Biochemist: The target is a bacterial putative zinc ribbon domain-containing protein: MSKFCHSCGIPLDGQIAKEAVEDFCNYCVNEKNELKPRSEIQMGVAEWLKTINPSNTDGDFIKRADYYLKSMPAWAEE

The starting binder is a nanobody, numbered sequentially along its chain: QVQLVESGGGVVQPGRSLRLSCAASGFTSGTVAVGWYRQAPGKQRELVASIDYMFGAINYADSVKGRFTISRDNSKNTMYLQMNSLKPEDTAVYYCATLDREYHDFEYYWGQGTQVTVSS

This is the structural model for those sequences.
């Protein structure tokens, strides 16, 4: 199983994204290695989803990002 | 399936410029990053420049910082590498690649490569 960020799902390949703390990439943590607010990460995921769907201008990418994050270990509902 | 086609390689003198292009046939729902890699004879393939789609981060290898610029045009599904002040050590086959997240895994998809040769 390949290693990925438990917050945003980005692959931890050591080049595109690095593991700043165990299981979390350098983009999802602040300077103190604390997990950033979910709302900030959700905006990044929404922008990613929009980028890979450039022809879909009417998508609710914020809501799609919410569903995506619920599938991540850090944000799974308990 | 993503298909990647590089163009713009060639033979140039040191100090000159080249612009590489990578046309994608479309991104999958899992594409998280795009980038340029290169492989010189007898060396391992190395990352040259990348753009991450989630955070907009742009990464460069130390050896090309200040000389190379990665960019993209989402309306054309095209990525570019502007290579200025070329040096003989930049000689390599240059590959564009996508990093795609699959369900529990991730994959790189590679183009065929374009040769860049810098020599006097």
């Amino acid at each position: 199983m390949s290693k990925f960020c438990h917050s945003c799902g980005i692959p931890l390949d050591g080049q595109i994204a690095k593991e700043a703390v165990e299981d979390f990439c350098n983009y999802c943590v602040n300077e103190k290695n604390e997990l950033k607010p979910r709302s900030e990460i959700q905006m990044g995921v929404a922008e990613w989803l929009k980028t890979i769907n450039p022809s879909n201008t009417d998508g609710d990418f914020i809501k799609r990002a919410d569903y995506y994050l619920k599938s991540m270990p850090a944000w799974a509902e308990e | 399936q993503v298909q990647l086609v590089e163009s713009g390689g060639g033979v140039v003198q040191p100090g000159r410029s080249l612009r590489l292009s990578c046309a994608a046939s479309g991104f999958t729902s899992g594409t998280v990053a795009v980038g340029w890699y290169r492989q010189a004879p007898g060396k391992q393939r190395e990352l040259v420049a990348s753009i991450d789609y989630m955070f907009g981060a742009i990464n460069y290898a130390d050896s090309v910082k200040g000389r190379f610029t990665i960019s993209r045009d989402n309306s054309k599904n095209t990525m570019y590498l502007q290579m200025n002040s070329l040096k003989p050590e930049d000689t390599a086959v240059y590959y564009c690649a996508t990093l795609d997240r699959e369900y529990h895994d991730f994959e790189y998809y590679w183009g065929q490569g374009t040769q860049v040769t810098v020599s006097s």

What is the site like?

Structural biologist: The target's helices supply Trp48, Ile52 and Tyr68. Its loops supply a largely nonpolar surface of Cys8, Ile10, Pro11, Ile16 and Tyr27, along with charged Lys3 and Asp13. All structures and binding effects here are computed, not measured.

Biochemist: What does V32I, in CDR1, do to binding strength?

Structural biologist: Val32 rests against the target's Pro11 and Trp48. Predicted binding weakens. The variant has no reliable pose, though the extra carbon may fit poorly in these surroundings.

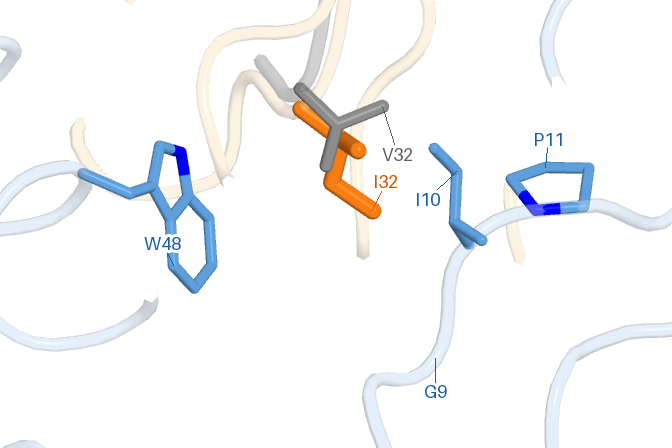
V32I, with the old side chain gray, the new one orange, and target Ile10, Pro11 and Trp48 blue. Only one of the repeated predictions is pictured each time, with dashes for its possible hydrogen bonds; a bond that most other predictions lack is treated as absent in the text.

Biochemist: Does M54F, in CDR2, at least match the parent sequence?

Structural biologist: Met54 contacts target Cys8, Ile10 and Trp48. The variant is predicted to fall short. Its placement is uncertain, but a rigid ring may not fit where flexible methionine does.

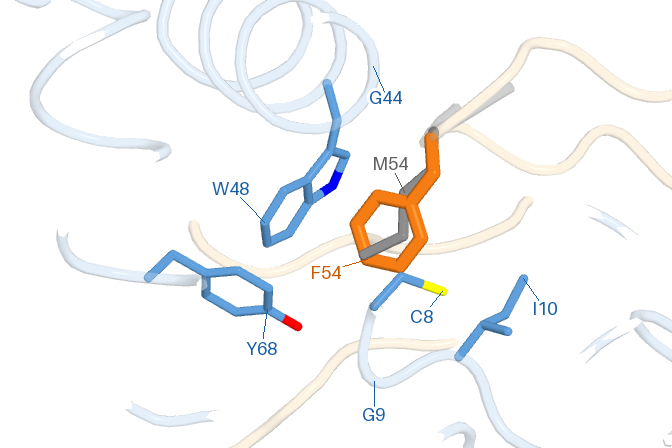
M54F with target Cys8, Ile10 and Trp48.

Biochemist: Does L99H+D105S, in CDR3, make the binder less sticky?

Structural biologist: Leu99 touches target Pro11 and Ile16, and Asp105 hydrogen-bonds to target Ser2. Yes, much less sticky in the prediction, with no dependable pose. Polar histidine may suit that nonpolar patch badly, but either edit could be responsible.

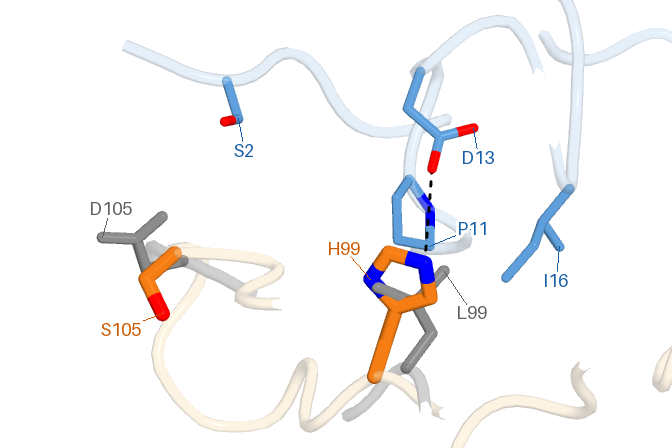
L99H+D105S with target Ser2, Pro11 and Ile16.

Biochemist: And D105T alone: tighter, looser or the same?

Structural biologist: This replaces the same aspartate bonded to target Ser2. Looser, as modelled. The new contacts are unresolved; the carboxylate's charge or shape may matter.

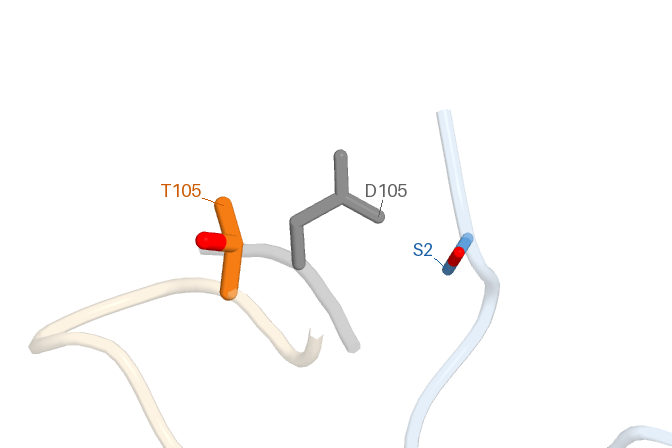
D105T with target Ser2.

Biochemist: Does G30M, in CDR1, improve affinity?

Structural biologist: Gly30 only grazes target Trp48 and Ile52. No, predicted affinity drops. No trustworthy pose explains why, although a long side chain might crowd this edge.

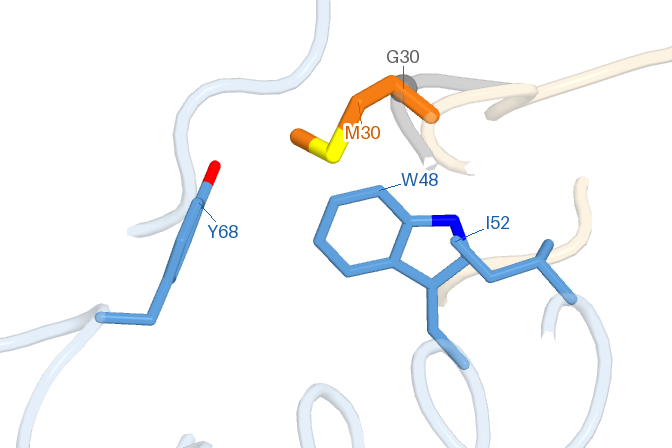
G30M with target Trp48, Ile52 and Tyr68.

Biochemist: Which way does A33Q+Y108H shift affinity?

Structural biologist: Ala33 in CDR1 meets target Ile16, and Tyr108 in CDR3 hydrogen-bonds to target Asp13. Downward, by prediction. The pose is uncertain and the edits are not separated, but glutamine may be too large or histidine too short.

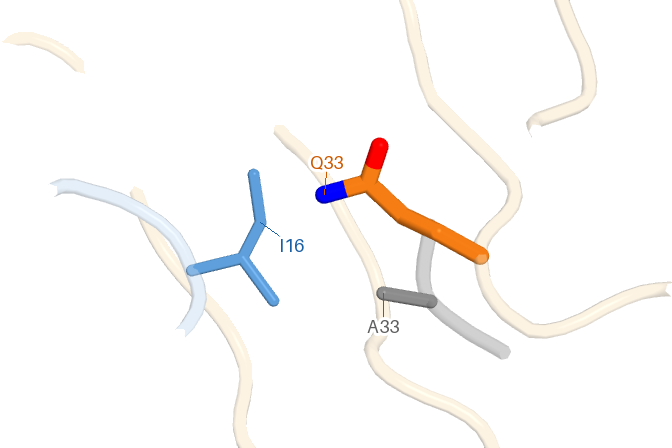
A33Q with target Ile16.

Biochemist: What is the impact of A57P, in CDR2?

Structural biologist: Ala57 lies against target Tyr27. Computed binding strength decreases, and no clear pose emerges. Proline may distort the loop's backbone. The starting design is still the parent sequence.

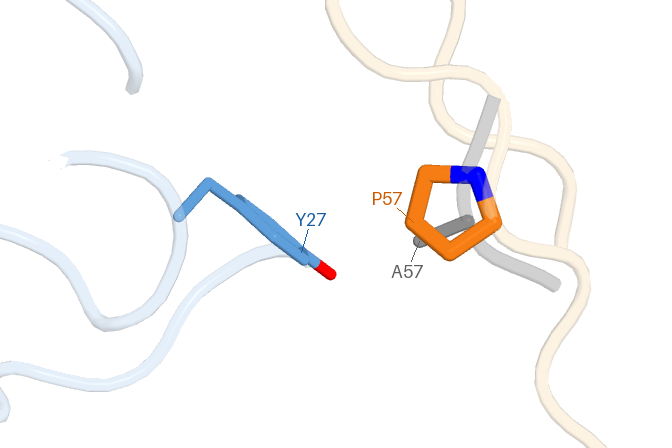
A57P with target Tyr27.

Biochemist: Is V32I+D52L at least as good as the parent sequence?

Structural biologist: Val32 contacts target Pro11 and Trp48, while Asp52 in CDR2 skims target Ile10, Ile16 and Tyr27. Yes, it is predicted to be far better, and becomes the parent sequence.

Ile32 keeps target Trp48, and Leu52 settles against target Ile10 and Tyr27. Nearby, Met54 gains target Val45 and Phe55 gains target Ile41 and Gly44, although CDR3 loses hydrogen bonds to target Gly9 and Ser2. Since V32I alone fares worse, D52L probably drives the gain by replacing a charge beside nonpolar surface. Whether Ile32 helps in its company is unknown.

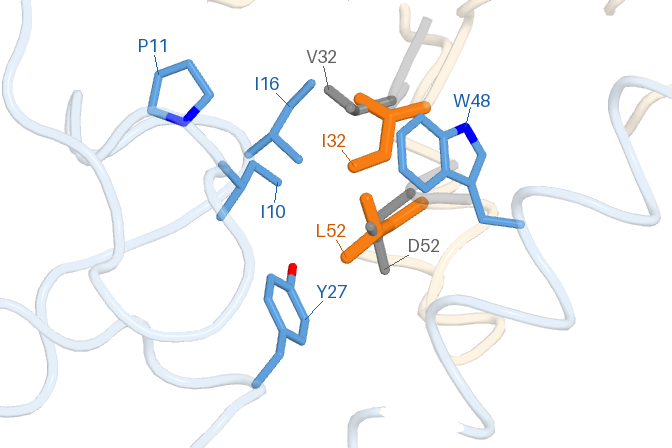
V32I+D52L with target Ile10, Pro11, Tyr27 and Trp48.

Biochemist: Is the binder less sticky with R101N+Y108W, in CDR3?

Structural biologist: Arg101 leans on target Tyr68, and Tyr108 hydrogen-bonds to target Asp13. Yes, it is modelled as less sticky. Asn101 scarcely reaches Tyr68, and Trp108 trades the hydrogen bond for contact with target Ile16. Either the lost reach or the lost hydroxyl could explain it.

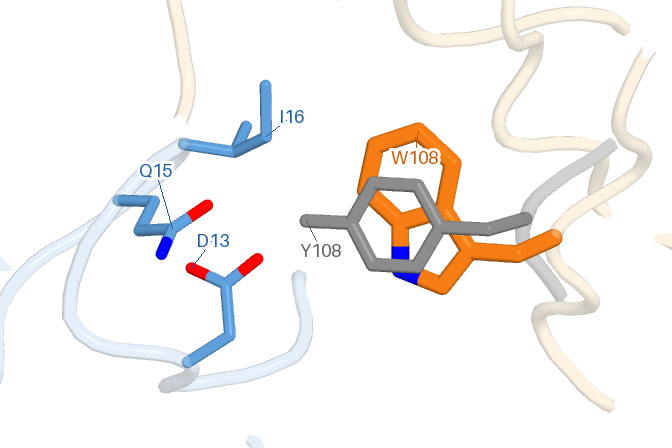
Y108W with target Asp13, Gln15 and Ile16.

Biochemist: What is the verdict on M54W+L99F?

Structural biologist: Met54 nestles among target Cys8, Gly44, Val45 and Trp48, and Leu99 meets target Pro11 and Ile16. Far looser, by prediction, without a credible pose. Aromatic bulk may overfill either spot or both.

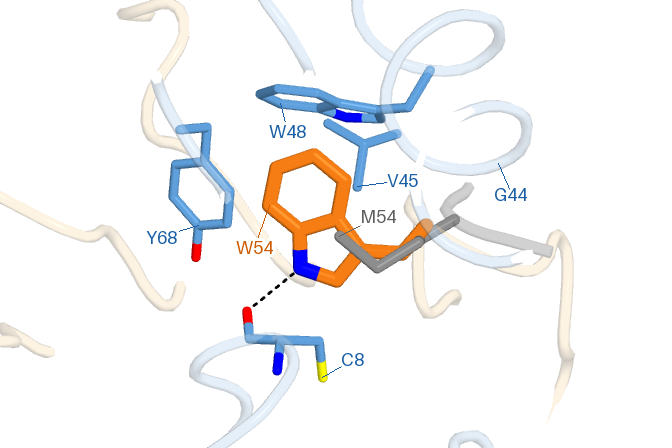
M54W with target Cys8, Gly44, Val45 and Trp48.

Biochemist: Does affinity improve with G30D?

Structural biologist: Gly30 sits at the fringe of target Trp48 and Ile52. No, expected affinity is about steady, and the edit is not kept. Aspartate hardly touches them either, so it probably adds little while fitting more easily than the longer methionine.

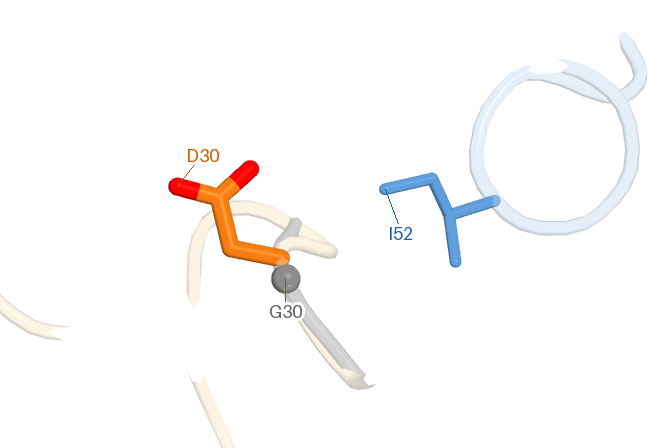
G30D with target Ile52.

Biochemist: In which direction does M54G+R101V move affinity?

Structural biologist: Met54 fills the space between target Cys8, Gly44, Val45 and Trp48, and Arg101 touches target Tyr68. Predicted affinity moves downward. Gly54 only brushes target Gly44 and Glu47, Val101 makes no lasting contact, and the binder rearranges around target Trp48. Both shortened residues probably give up useful packing, in unknown shares.

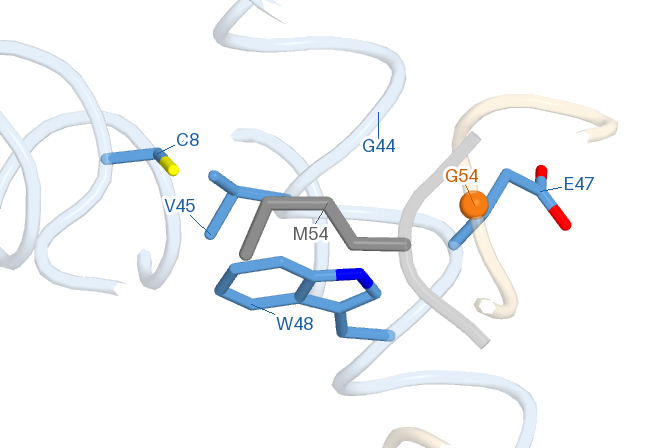
M54G with target Cys8, Gly44, Glu47 and Trp48.

Biochemist: How does L99Y affect binding strength?

Structural biologist: Leu99 spans target Pro11 and Ile16. Computed binding strength falls sharply. Tyr99 keeps Pro11 but loses Ile16, and the binder's Phe106 also comes off Pro11. The larger ring seems to disrupt both its own packing and a neighbour's.

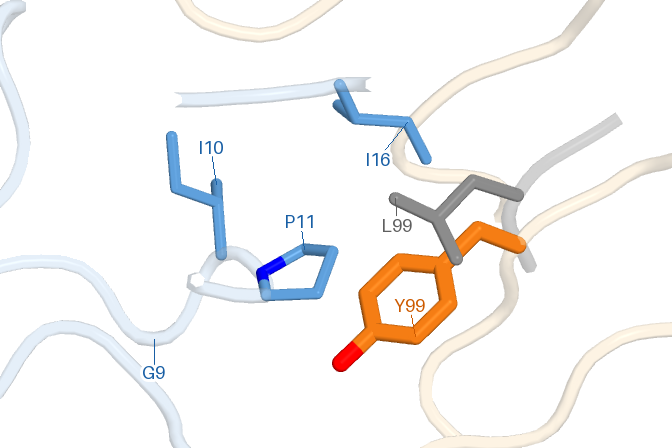
L99Y with target Pro11 and Ile16.

Biochemist: Does Y53F, in CDR2, clear the bar set by the parent sequence?

Structural biologist: Tyr53 lies on target Trp48, Thr51 and Ile52. Yes, it surpasses it in the prediction, and joins V32I+D52L in the parent sequence.

Phe53 keeps those contacts and adds a backbone-to-backbone hydrogen bond with Trp48. The backbones of binder Phe55 and Gly56 now bond to target Glu47, and Ile32 gains target Pro11, although packing on target Cys28 and Tyr68 is lost. Removing the hydroxyl plausibly lets CDR2 seat more closely on the helix.

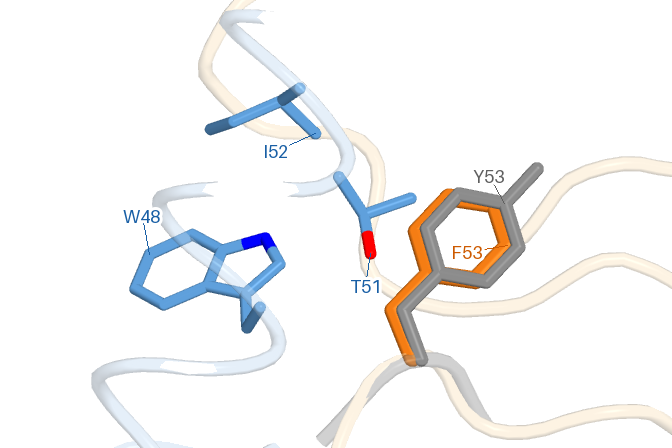
Y53F with target Trp48, Thr51 and Ile52.

Biochemist: Does D105E leave the binder less sticky?

Structural biologist: Asp105 now forms a salt bridge with target Lys3. Yes, far less sticky, as modelled. Glu105 loses the bridge and merely grazes target Ser2, while Phe53 loses its backbone bond to target Trp48. The charge is unchanged, so aspartate's shorter geometry appears to matter.

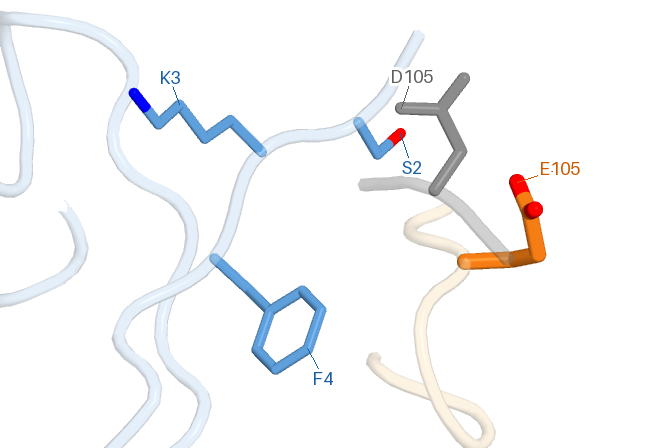
D105E with target Ser2, Lys3 and Phe4.

Biochemist: Is H104G, in CDR3, tighter, looser or the same?

Structural biologist: His104 makes only glancing contact with target Lys3 and Phe4. The prediction is looser. Gly104 just brushes target Met1, and contacts shift elsewhere, with Phe53 again losing its backbone bond. Local contacts explain little, but glycine may make the loop too flexible.

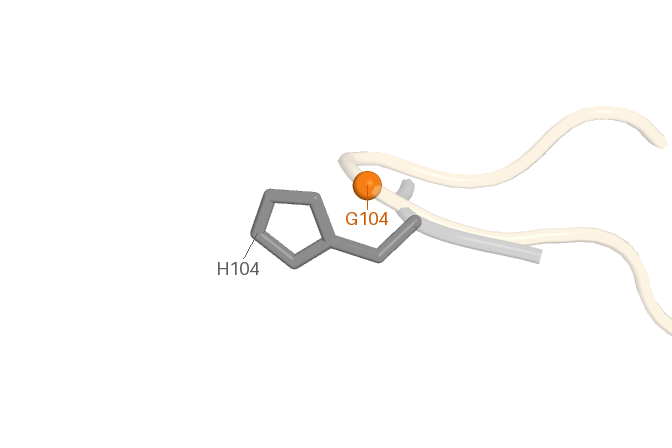
Close-up of H104G in the binder.

Biochemist: Which design is best overall?

Structural biologist: V32I+D52L+Y53F, predicted to bind far better than the start, with a confidently modelled interface: QVQLVESGGGVVQPGRSLRLSCAASGFTSGTIAVGWYRQAPGKQRELVASILFMFGAINYADSVKGRFTISRDNSKNTMYLQMNSLKPEDTAVYYCATLDREYHDFEYYWGQGTQVTVSS

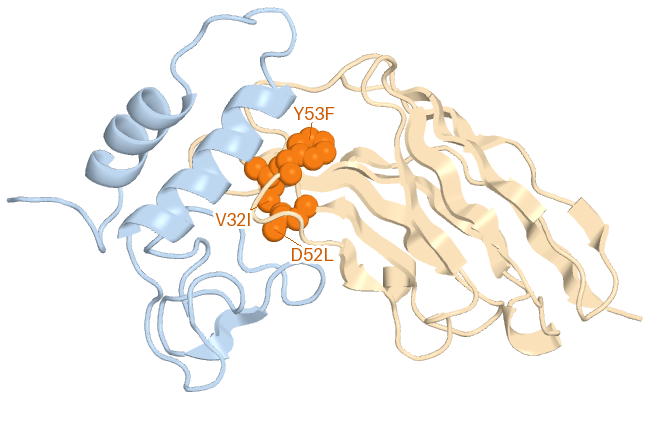
The final complex, with the target pale blue, the binder pale orange and the V32I+D52L+Y53F side chains as orange spheres.

Biochemist: What does this target want from a binder?

Structural biologist: The predictions favor a hydrophobic CDR2: Leu52 against target Ile10 and Tyr27, Phe53 on target Trp48, and flexible Met54 alongside Phe55 between target Cys8 and the helix. Backbone hydrogen bonds accompany that packing, and CDR1 adds Ile32 against target Pro11 and Trp48.

In CDR3, they favor aliphatic Leu99 across target Pro11 and Ile16, and short, acidic Asp105 beside target Lys3. Long Arg101 near target Gly9 and Tyr68, and Tyr108 bonded to target Asp13, also look worth keeping, though that evidence comes from paired edits.

They disfavor aromatic rings at binder positions 54 and 99, threonine or glutamate at 105, methionine at 30, proline at 57 and glycine at 104. Nonpolar side chains seem to help only where their size and shape suit the surface.